An exposed leucine on a helix of the bacterial sulfur carrier protein ThiS lay at the centre of the site examined here, and a nanobody was modelled against it. All structures and binding changes were computed, by a model that judged predicted interfaces, and none was measured.

Target sequence: MTDIEVIVNGAPHRVASGATIRDLLLALGLGAKPVAVERNREVVPRARHDQTSLCAGDRLELVTFVGGG

Starting nanobody: EVQLVESGGGLVQPGGSLTLSCAASGSTIITYVLAWYRQAPGKKRELVAGIDIGGGTYYMDSVKGRFTISRDNAKNSVYLQMNSLRAEDTAVYYCAAVPPDYDLRFYWGQGTLVTVSS

Computed backbone of the complex, before any changes:
Amino acid sequence: MTDIEVIVNGAPHRVASGATIRDLLLALGLGAKPVAVERNREVVPRARHDQTSLCAGDRLELVTFVGGG
Amino acid sequence: EVQLVESGGGLVQPGGSLTLSCAASGSTIITYVLAWYRQAPGKKRELVAGIDIGGGTYYMDSVKGRFTISRDNAKNSVYLQMNSLRAEDTAVYYCAAVPPDYDLRFYWGQGTLVTVSS
Repeated sequence: MTDIEVIVNGAPHRVASGATIRDLLLALGLGAKPVAVERNREVVPRARHDQTSLCAGDRLELVTFVGGG
Repeated sequence: EVQLVESGGGLVQPGGSLTLSCAASGSTIITYVLAWYRQAPGKKRELVAGIDIGGGTYYMDSVKGRFTISRDNAKNSVYLQMNSLRAEDTAVYYCAAVPPDYDLRFYWGQGTLVTVSS
């Protein structure tokens, strides 16, 4: 099973074929954080992150929310 | 590269508890994201819990409030405390580690079996 490449906030990352958005967030150290996700210019709701598999060439925009202080 | 060895699996009654351990060697895990995955027979492997470098945690919905992931960087280990176990928690549990790399490669242990049955 070869890796696929996705673009995350403009930077390339290699992930395993079949990885979900949730797997990607975990691997980027964002698993515990509230993160808004757009995939190919469409919002992916948080409830779907664990069901949405990544495809080669996907462009993901991740926005983390900084906690108030 | 990092090698991961799980232990602590076994047979337990519903409502019981187990602690899974994962000992890492070959590299320190201090900069790794760590996780537990599980795979039941005939099912896809699924993320159960994760813990980042700063100690932030993630849990799948069905285990929230019952399972606790923790890391001990000094012992190069990660743990999963499983309480209030149910039959549906029966699976092979795998430890996973992801180094801080452009190439988000998962390193996997060989797994430890947890069976919840009376």

Residues were numbered sequentially along each chain, without an antibody numbering scheme. The target's leucine, Leu26, met the binder's Val33, Tyr37, Leu47 and Phe106. The binder's CDR2 loop lay by the target's Arg22, Gly31 and Lys33, while CDR3 reached from the helix to a neighbouring strand. The starting design served as the first running best.

## Mutant V33F

V33F placed an aromatic ring in CDR1, where Val33 had rested against the target's Leu26. With this substitution, the binder was predicted to hold the target far less tightly. No reliable pose emerged, perhaps because the space beside the helix was too shallow for phenylalanine. Valine was kept.

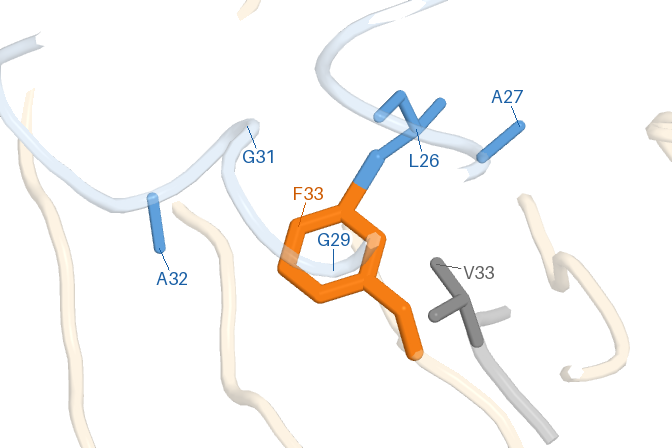
V33F near the target's Leu26, Ala27 and Gly29, with the old side chain in gray, the new one in orange and target residues in blue. The close-ups each come from a single predicted structure, whose polar contacts are dashed; the discussion ignores those that don't recur across predictions.

## Mutant V33I

V33I lengthened the same valine by one carbon at its contact with the target's Leu26. In a word, the prediction was worse, and by a wide margin. The binder could not be placed with confidence. Isoleucine shares valine's branching and hydrophobicity, so size seemed the likely cause, and Val33 stayed.

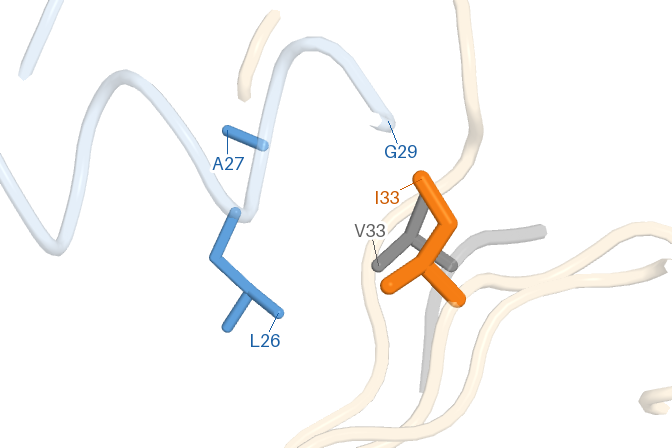
V33I beside the target's Leu26, Ala27 and Gly29.

## Mutant Y58G

Y58G removed the CDR2 ring that had lain against the target's Arg22 and Gly31. Under this substitution, the computed affinity fell steeply, and the binding geometry became uncertain. Glycine offers no side chain and frees the backbone, which may have loosened this part of the binder. The running best was unchanged.

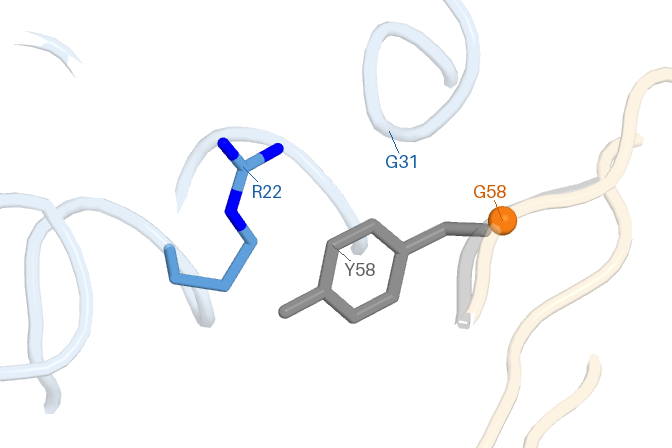
Y58G laid onto the earlier design's pose, with the target's Arg22 and Gly31.

## Mutant D103E

D103E extended an acidic CDR3 side chain that had only grazed the target's Arg14. With glutamate, the binder appeared in the model to bind much more weakly, and no dependable complex was found. So faint a contact did not explain the loss, although aspartate may have helped to shape the loop. Asp103 was retained.

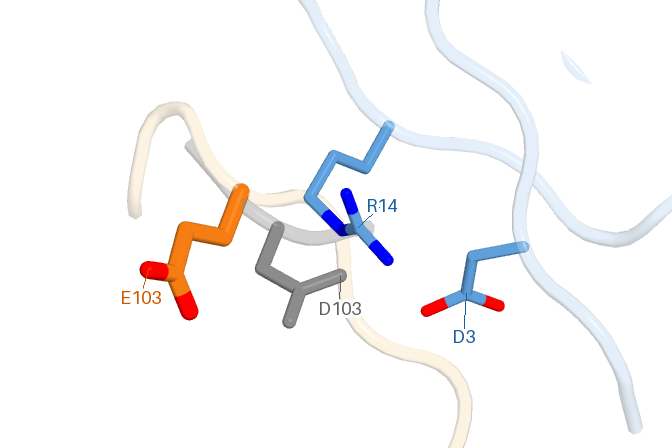
D103E with the target's Asp3 and Arg14.

## Mutant L104T

L104T put a shorter, partly polar residue in CDR3. Leu104 had sat between the target's strand (His13, Val15) and helix (Ala27, Leu28), its backbone hydrogen-bonded to that of the target's Arg14. The computed verdict was much worse, with no trustworthy pose. Threonine probably could not fill this largely hydrophobic groove, and the mutant was set aside.

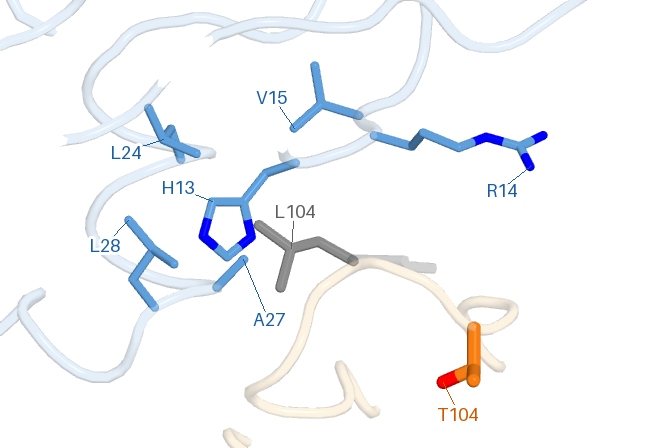
L104T laid onto the earlier pose, among the target's His13, Val15, Ala27 and Leu28.

## Mutant L104W

L104W offered the largest side chain to the same groove between the target's strand and helix. The modelled affinity moved sharply downward, and the binder's position was left in doubt. Hydrophobic character alone was apparently insufficient, since a broad, rigid indole may not fit where a branched leucine does. Leu104 remained.

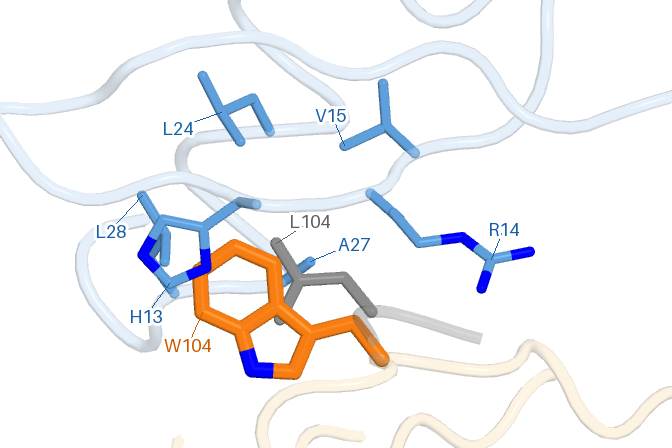
L104W laid onto the earlier pose, near the target's His13, Val15, Leu24 and Leu28.

## Mutant F106V

F106V shrank a CDR3 residue whose ring had covered the target's Leu26 and Ala27. With valine, predicted binding was far looser, and no convincing arrangement of the pair appeared. The short side chain presumably fell short of the helix. The starting design remained the running best.

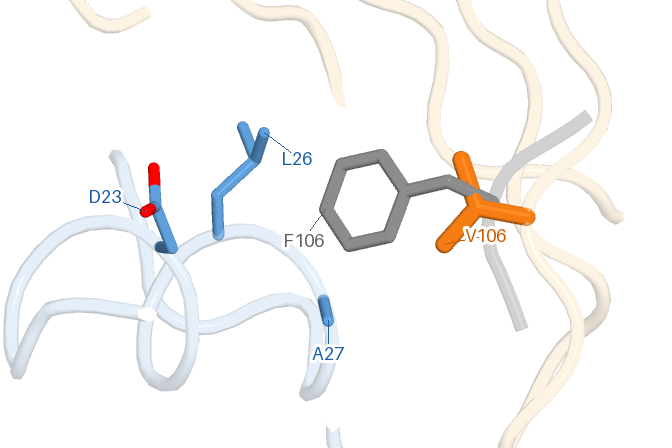
F106V laid onto the earlier pose, facing the target's Asp23, Leu26 and Ala27.

## Mutant Y58D

Y58D exchanged the tyrosine lying on the target's Arg22 and Gly31 for a short acid. In a word, the predicted result was better, and this mutant became the running best.

Asp58 kept the contact with Gly31 and formed salt bridges with the target's Arg22 and Arg46. Elsewhere, the binder's Ala35 met the target's Leu26, the binder's Lys44 hydrogen-bonded to the target's Ser53, and the backbone of the binder's Leu47 bonded to Arg22. A small polar residue plausibly suited this basic edge and let the neighbouring framework settle closer.

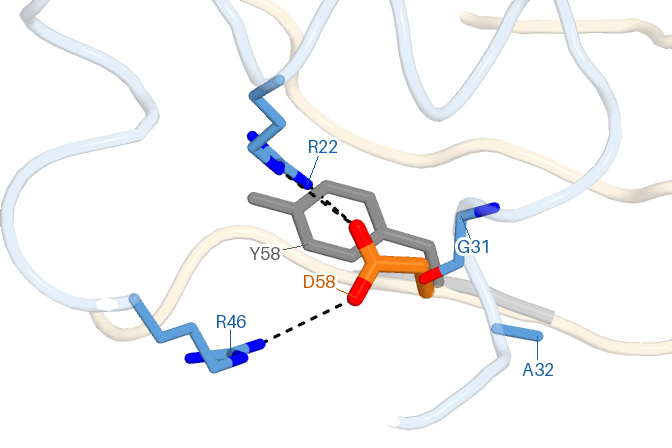
Y58D with the target's Arg22, Gly31, Ala32 and Arg46.

## Mutant V33Y

V33Y, made with Asp58 in place, put a phenol where the binder's valine had touched the target's Leu26. Under it, the expected affinity dropped greatly, and no pose could be trusted. As with phenylalanine and isoleucine, crowding against the helix was the simplest reading. Valine was again kept.

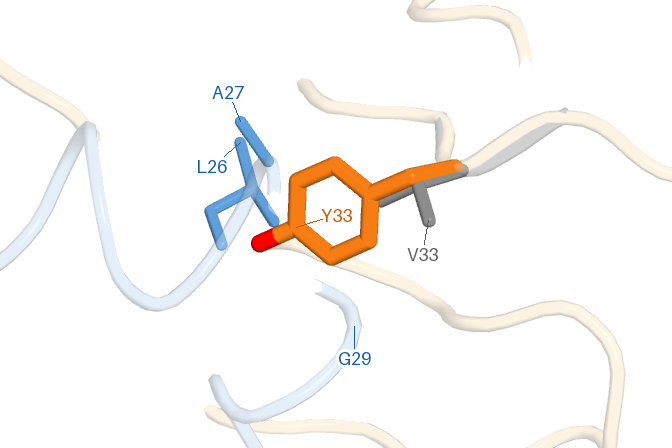
V33Y laid onto the earlier pose, beside the target's Leu26, Ala27 and Gly29.

## Mutant P99K

P99K replaced a CDR3 proline that had made no lasting contact with the target. With lysine, the binder was predicted to bind far more tightly, and the substitution joined Y58D in the running best.

Lys99 itself merely brushed the target's Ala27, but its neighbours gained contacts. The binder's Pro100 settled on the target's Leu28, the backbone of Asp101 bonded to the target's His13, and Tyr102 hydrogen-bonded to the target's Glu5. The binder's Lys44 and Asp58 lost their links to the target's Ser53 and Arg46, respectively. Release from proline's backbone constraint may have let the loop lie closer, although a role for the lysine's charge was not excluded.

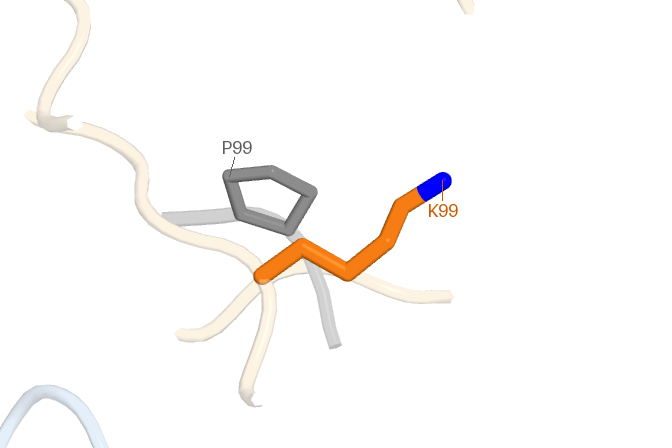
P99K in the binder, with no target residue near enough to be drawn.

## Mutant Y102G

Y102G stripped the ring from a CDR3 residue that had lain along the target's Pro12, His13 and Arg14. It had also hydrogen-bonded to the target's Glu5 and Arg14 and paired with the latter's backbone. The prediction, put briefly, was worse.

Gly102 held no persistent contact. The binder's Asp101 and Leu104 lost their backbone bonds to the strand, and its Asp103 moved away from the target's Asp3. Tyrosine, which was retained, probably steadied the surrounding loop as well as making contacts of its own.

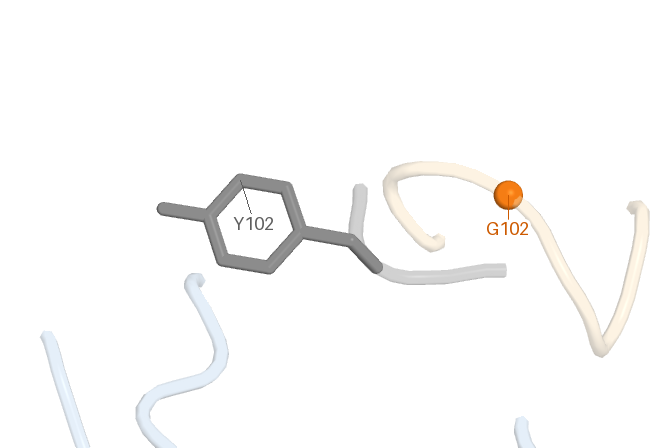
Y102G with the old binder laid onto the new pose and no target residue near enough to be drawn.

## Mutant F106V with Asp58 and Lys99

F106V was repeated in the newer running best, where the ring still covered the target's Leu26 and Ala27. The computed affinity again moved far downward. This time a pose was obtained, and Val106 made no steady contact in it. The binder's Tyr37 stopped packing against the target's Asp23, though its Asp103 gained a salt bridge to the target's Arg14. That ion pair apparently could not replace the lost cover on the helix, and Phe106 stayed.

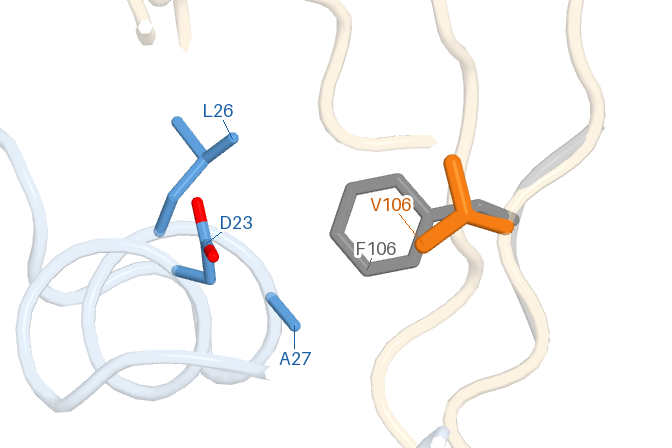
F106V opposite the target's Asp23, Leu26 and Ala27.

## Mutant V98Y

V98Y enlarged the CDR3 valine that had pressed on the target's Ala27. With tyrosine, modelled binding was much weaker, and the complex had no well-defined form. An alanine lets a partner approach a helix closely, which likely left little room for a ring. The substitution was dropped.

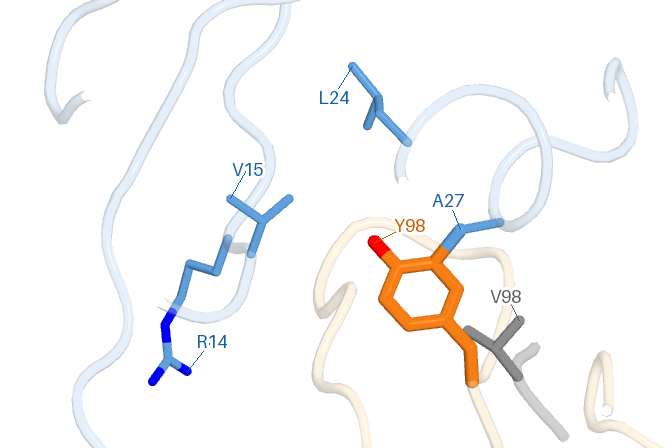
V98Y near the target's Arg14, Val15, Leu24 and Ala27.

## Mutant D103T

D103T neutralised the binder's aspartate, which now lay near the like charge of the target's Asp3. The model's verdict was far worse. Thr103 only skimmed the target's Arg14, the binder's Asp101 lost its bond to the target's His13, and Tyr102 parted from the target's Glu5 and Pro12. Taken with D103E, this suggested that aspartate's particular geometry supported the loop and outweighed any repulsion. Asp103 was kept.

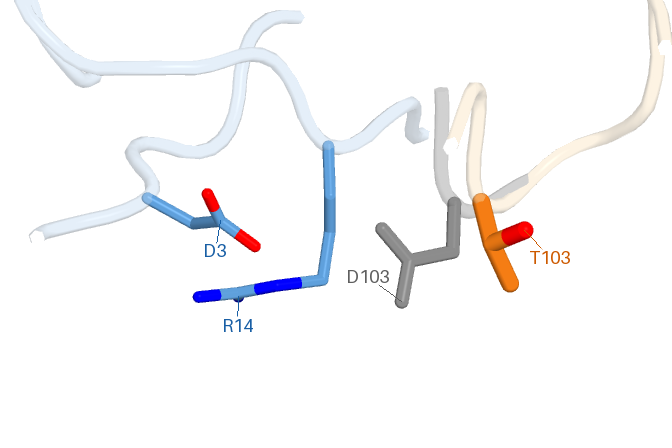
D103T with the target's Asp3 and Arg14.

## Mutant D52F

D52F made an acidic CDR2 position aromatic. Asp52 had formed a salt bridge with the target's Lys33 in the starting design, but now lay only lightly against the target's Gly29, Ala32 and Lys33. Under this substitution, predicted affinity fell a long way, and no credible pose remained. A bulky, nonpolar ring may have crowded this target loop. The running best stood.

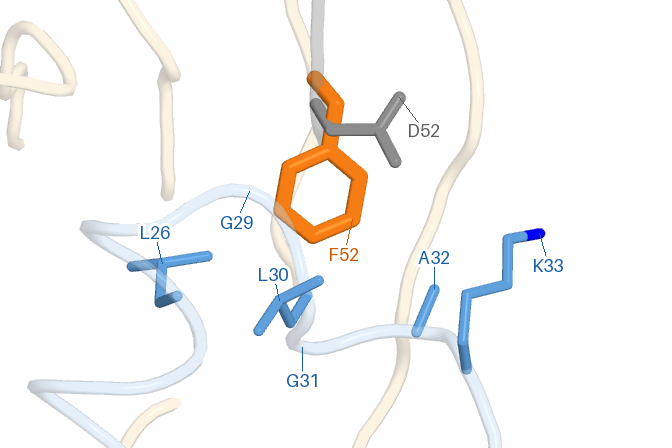
D52F beside the target's Leu26 and its loop from Gly29 to Lys33.

## Mutant A35V

A35V added branching where the binder's CDR1 alanine had met the target's Leu26. With valine, the binder was expected to bind much less tightly.

Although larger, Val35 scarcely reached Leu26. The binder's Phe106 also lost that leucine, and its Leu47 lost the backbone bond to the target's Arg22. The target's Arg14 gained a salt bridge with the binder's Asp103 but came near the binder's positively charged Arg105. The extra bulk seemed to have shifted the helix from its seat, and Ala35 was retained.

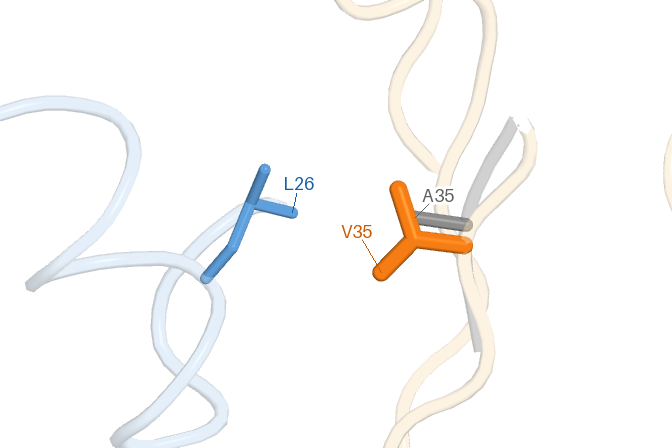
A35V next to the target's Leu26.

## Mutant L104H

L104H set an imidazole where the binder's leucine had nestled among the target's His13, Val15, Ala27 and Leu28. In short, the prediction was much worse, with the binder's placement unresolved. Burying histidine's nitrogens without hydrogen-bond partners is costly, and its flat shape probably suited the groove poorly. Leucine stayed.

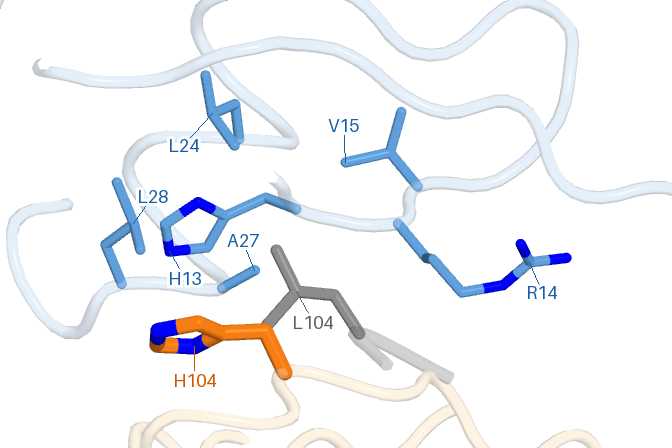
L104H among the target's His13, Val15, Ala27 and Leu28.

## Mutant D58S

D58S removed the charge from the binder residue that had paired with the target's Arg22 and touched its Gly31. Under this substitution, the computed affinity hardly moved, and the running best kept aspartate.

Ser58 made only glancing contact with the target's Arg22, Gly31 and Ala32, so the salt bridge appeared dispensable in this background. The earlier gain from Y58D may therefore have owed more to trading a bulky ring for a small polar group, without admitting the flexibility of glycine.

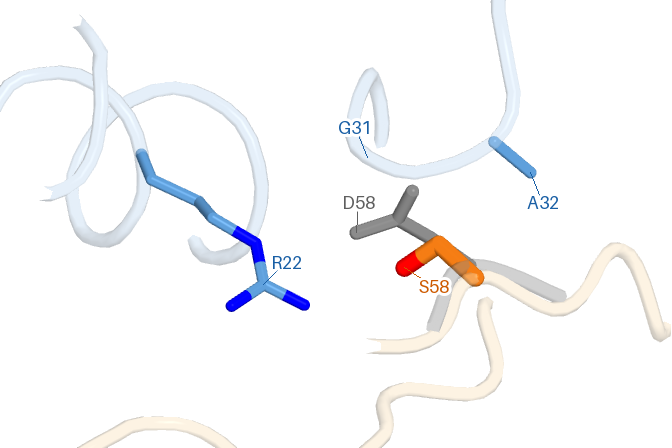
D58S with the target's Arg22, Gly31 and Ala32.

## Mutant L104A

L104A cut the binder's leucine back to a methyl group in the groove between the target's strand and helix. With alanine, binding was predicted to be far weaker, and no secure pose resulted. The groove was presumably left unfilled, consistent with a need for leucine's size and shape. The substitution was not carried forward.

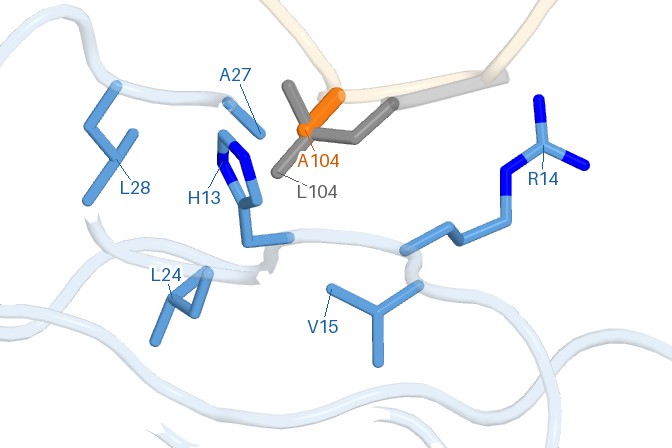
L104A near the target's His13, Val15, Ala27 and Leu28.

## The design and its site

The overall best design carried Y58D+P99K. Its predicted binding was far better than that of the starting nanobody, and its interface was modelled with confidence.

Final sequence: EVQLVESGGGLVQPGGSLTLSCAASGSTIITYVLAWYRQAPGKKRELVAGIDIGGGTDYMDSVKGRFTISRDNAKNSVYLQMNSLRAEDTAVYYCAAVKPDYDLRFYWGQGTLVTVSS

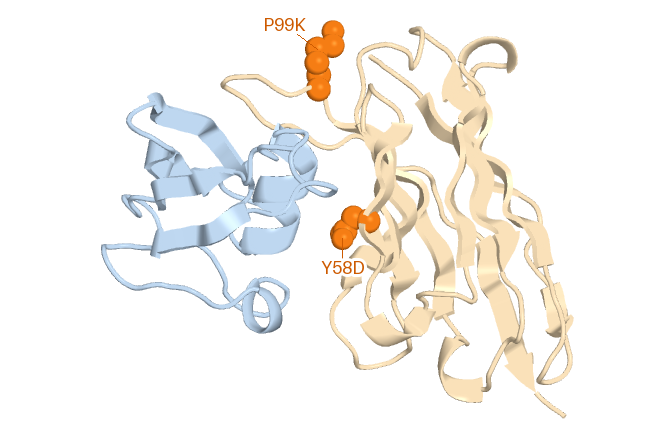
The whole final complex, with the target in pale blue, the binder in pale orange and the side chains of Y58D+P99K as orange spheres.

The predictions favoured a closely fitted hydrophobic surface over the target's Leu26 and Ala27. On the binder this meant compact side chains at Val33, Ala35 and Val98 and the longer reach of Phe106, with Tyr37 and Leu47 adding packing and hydrogen bonds along the helix. Beside the target's strand, they favoured a binder with leucine at 104 to fill the groove, tyrosine at 102 to lie along the strand, and aspartate at 103, apparently to support the loop.

At binder position 58, a small polar residue was preferred, with aspartate and serine about equal, and at 99 lysine was preferred to proline despite making little contact itself. The predictions argued against added bulk at 33, 35, 52 or 98, glycine at 58 or 102, a short side chain at 106, and every replacement tried at 103 and 104.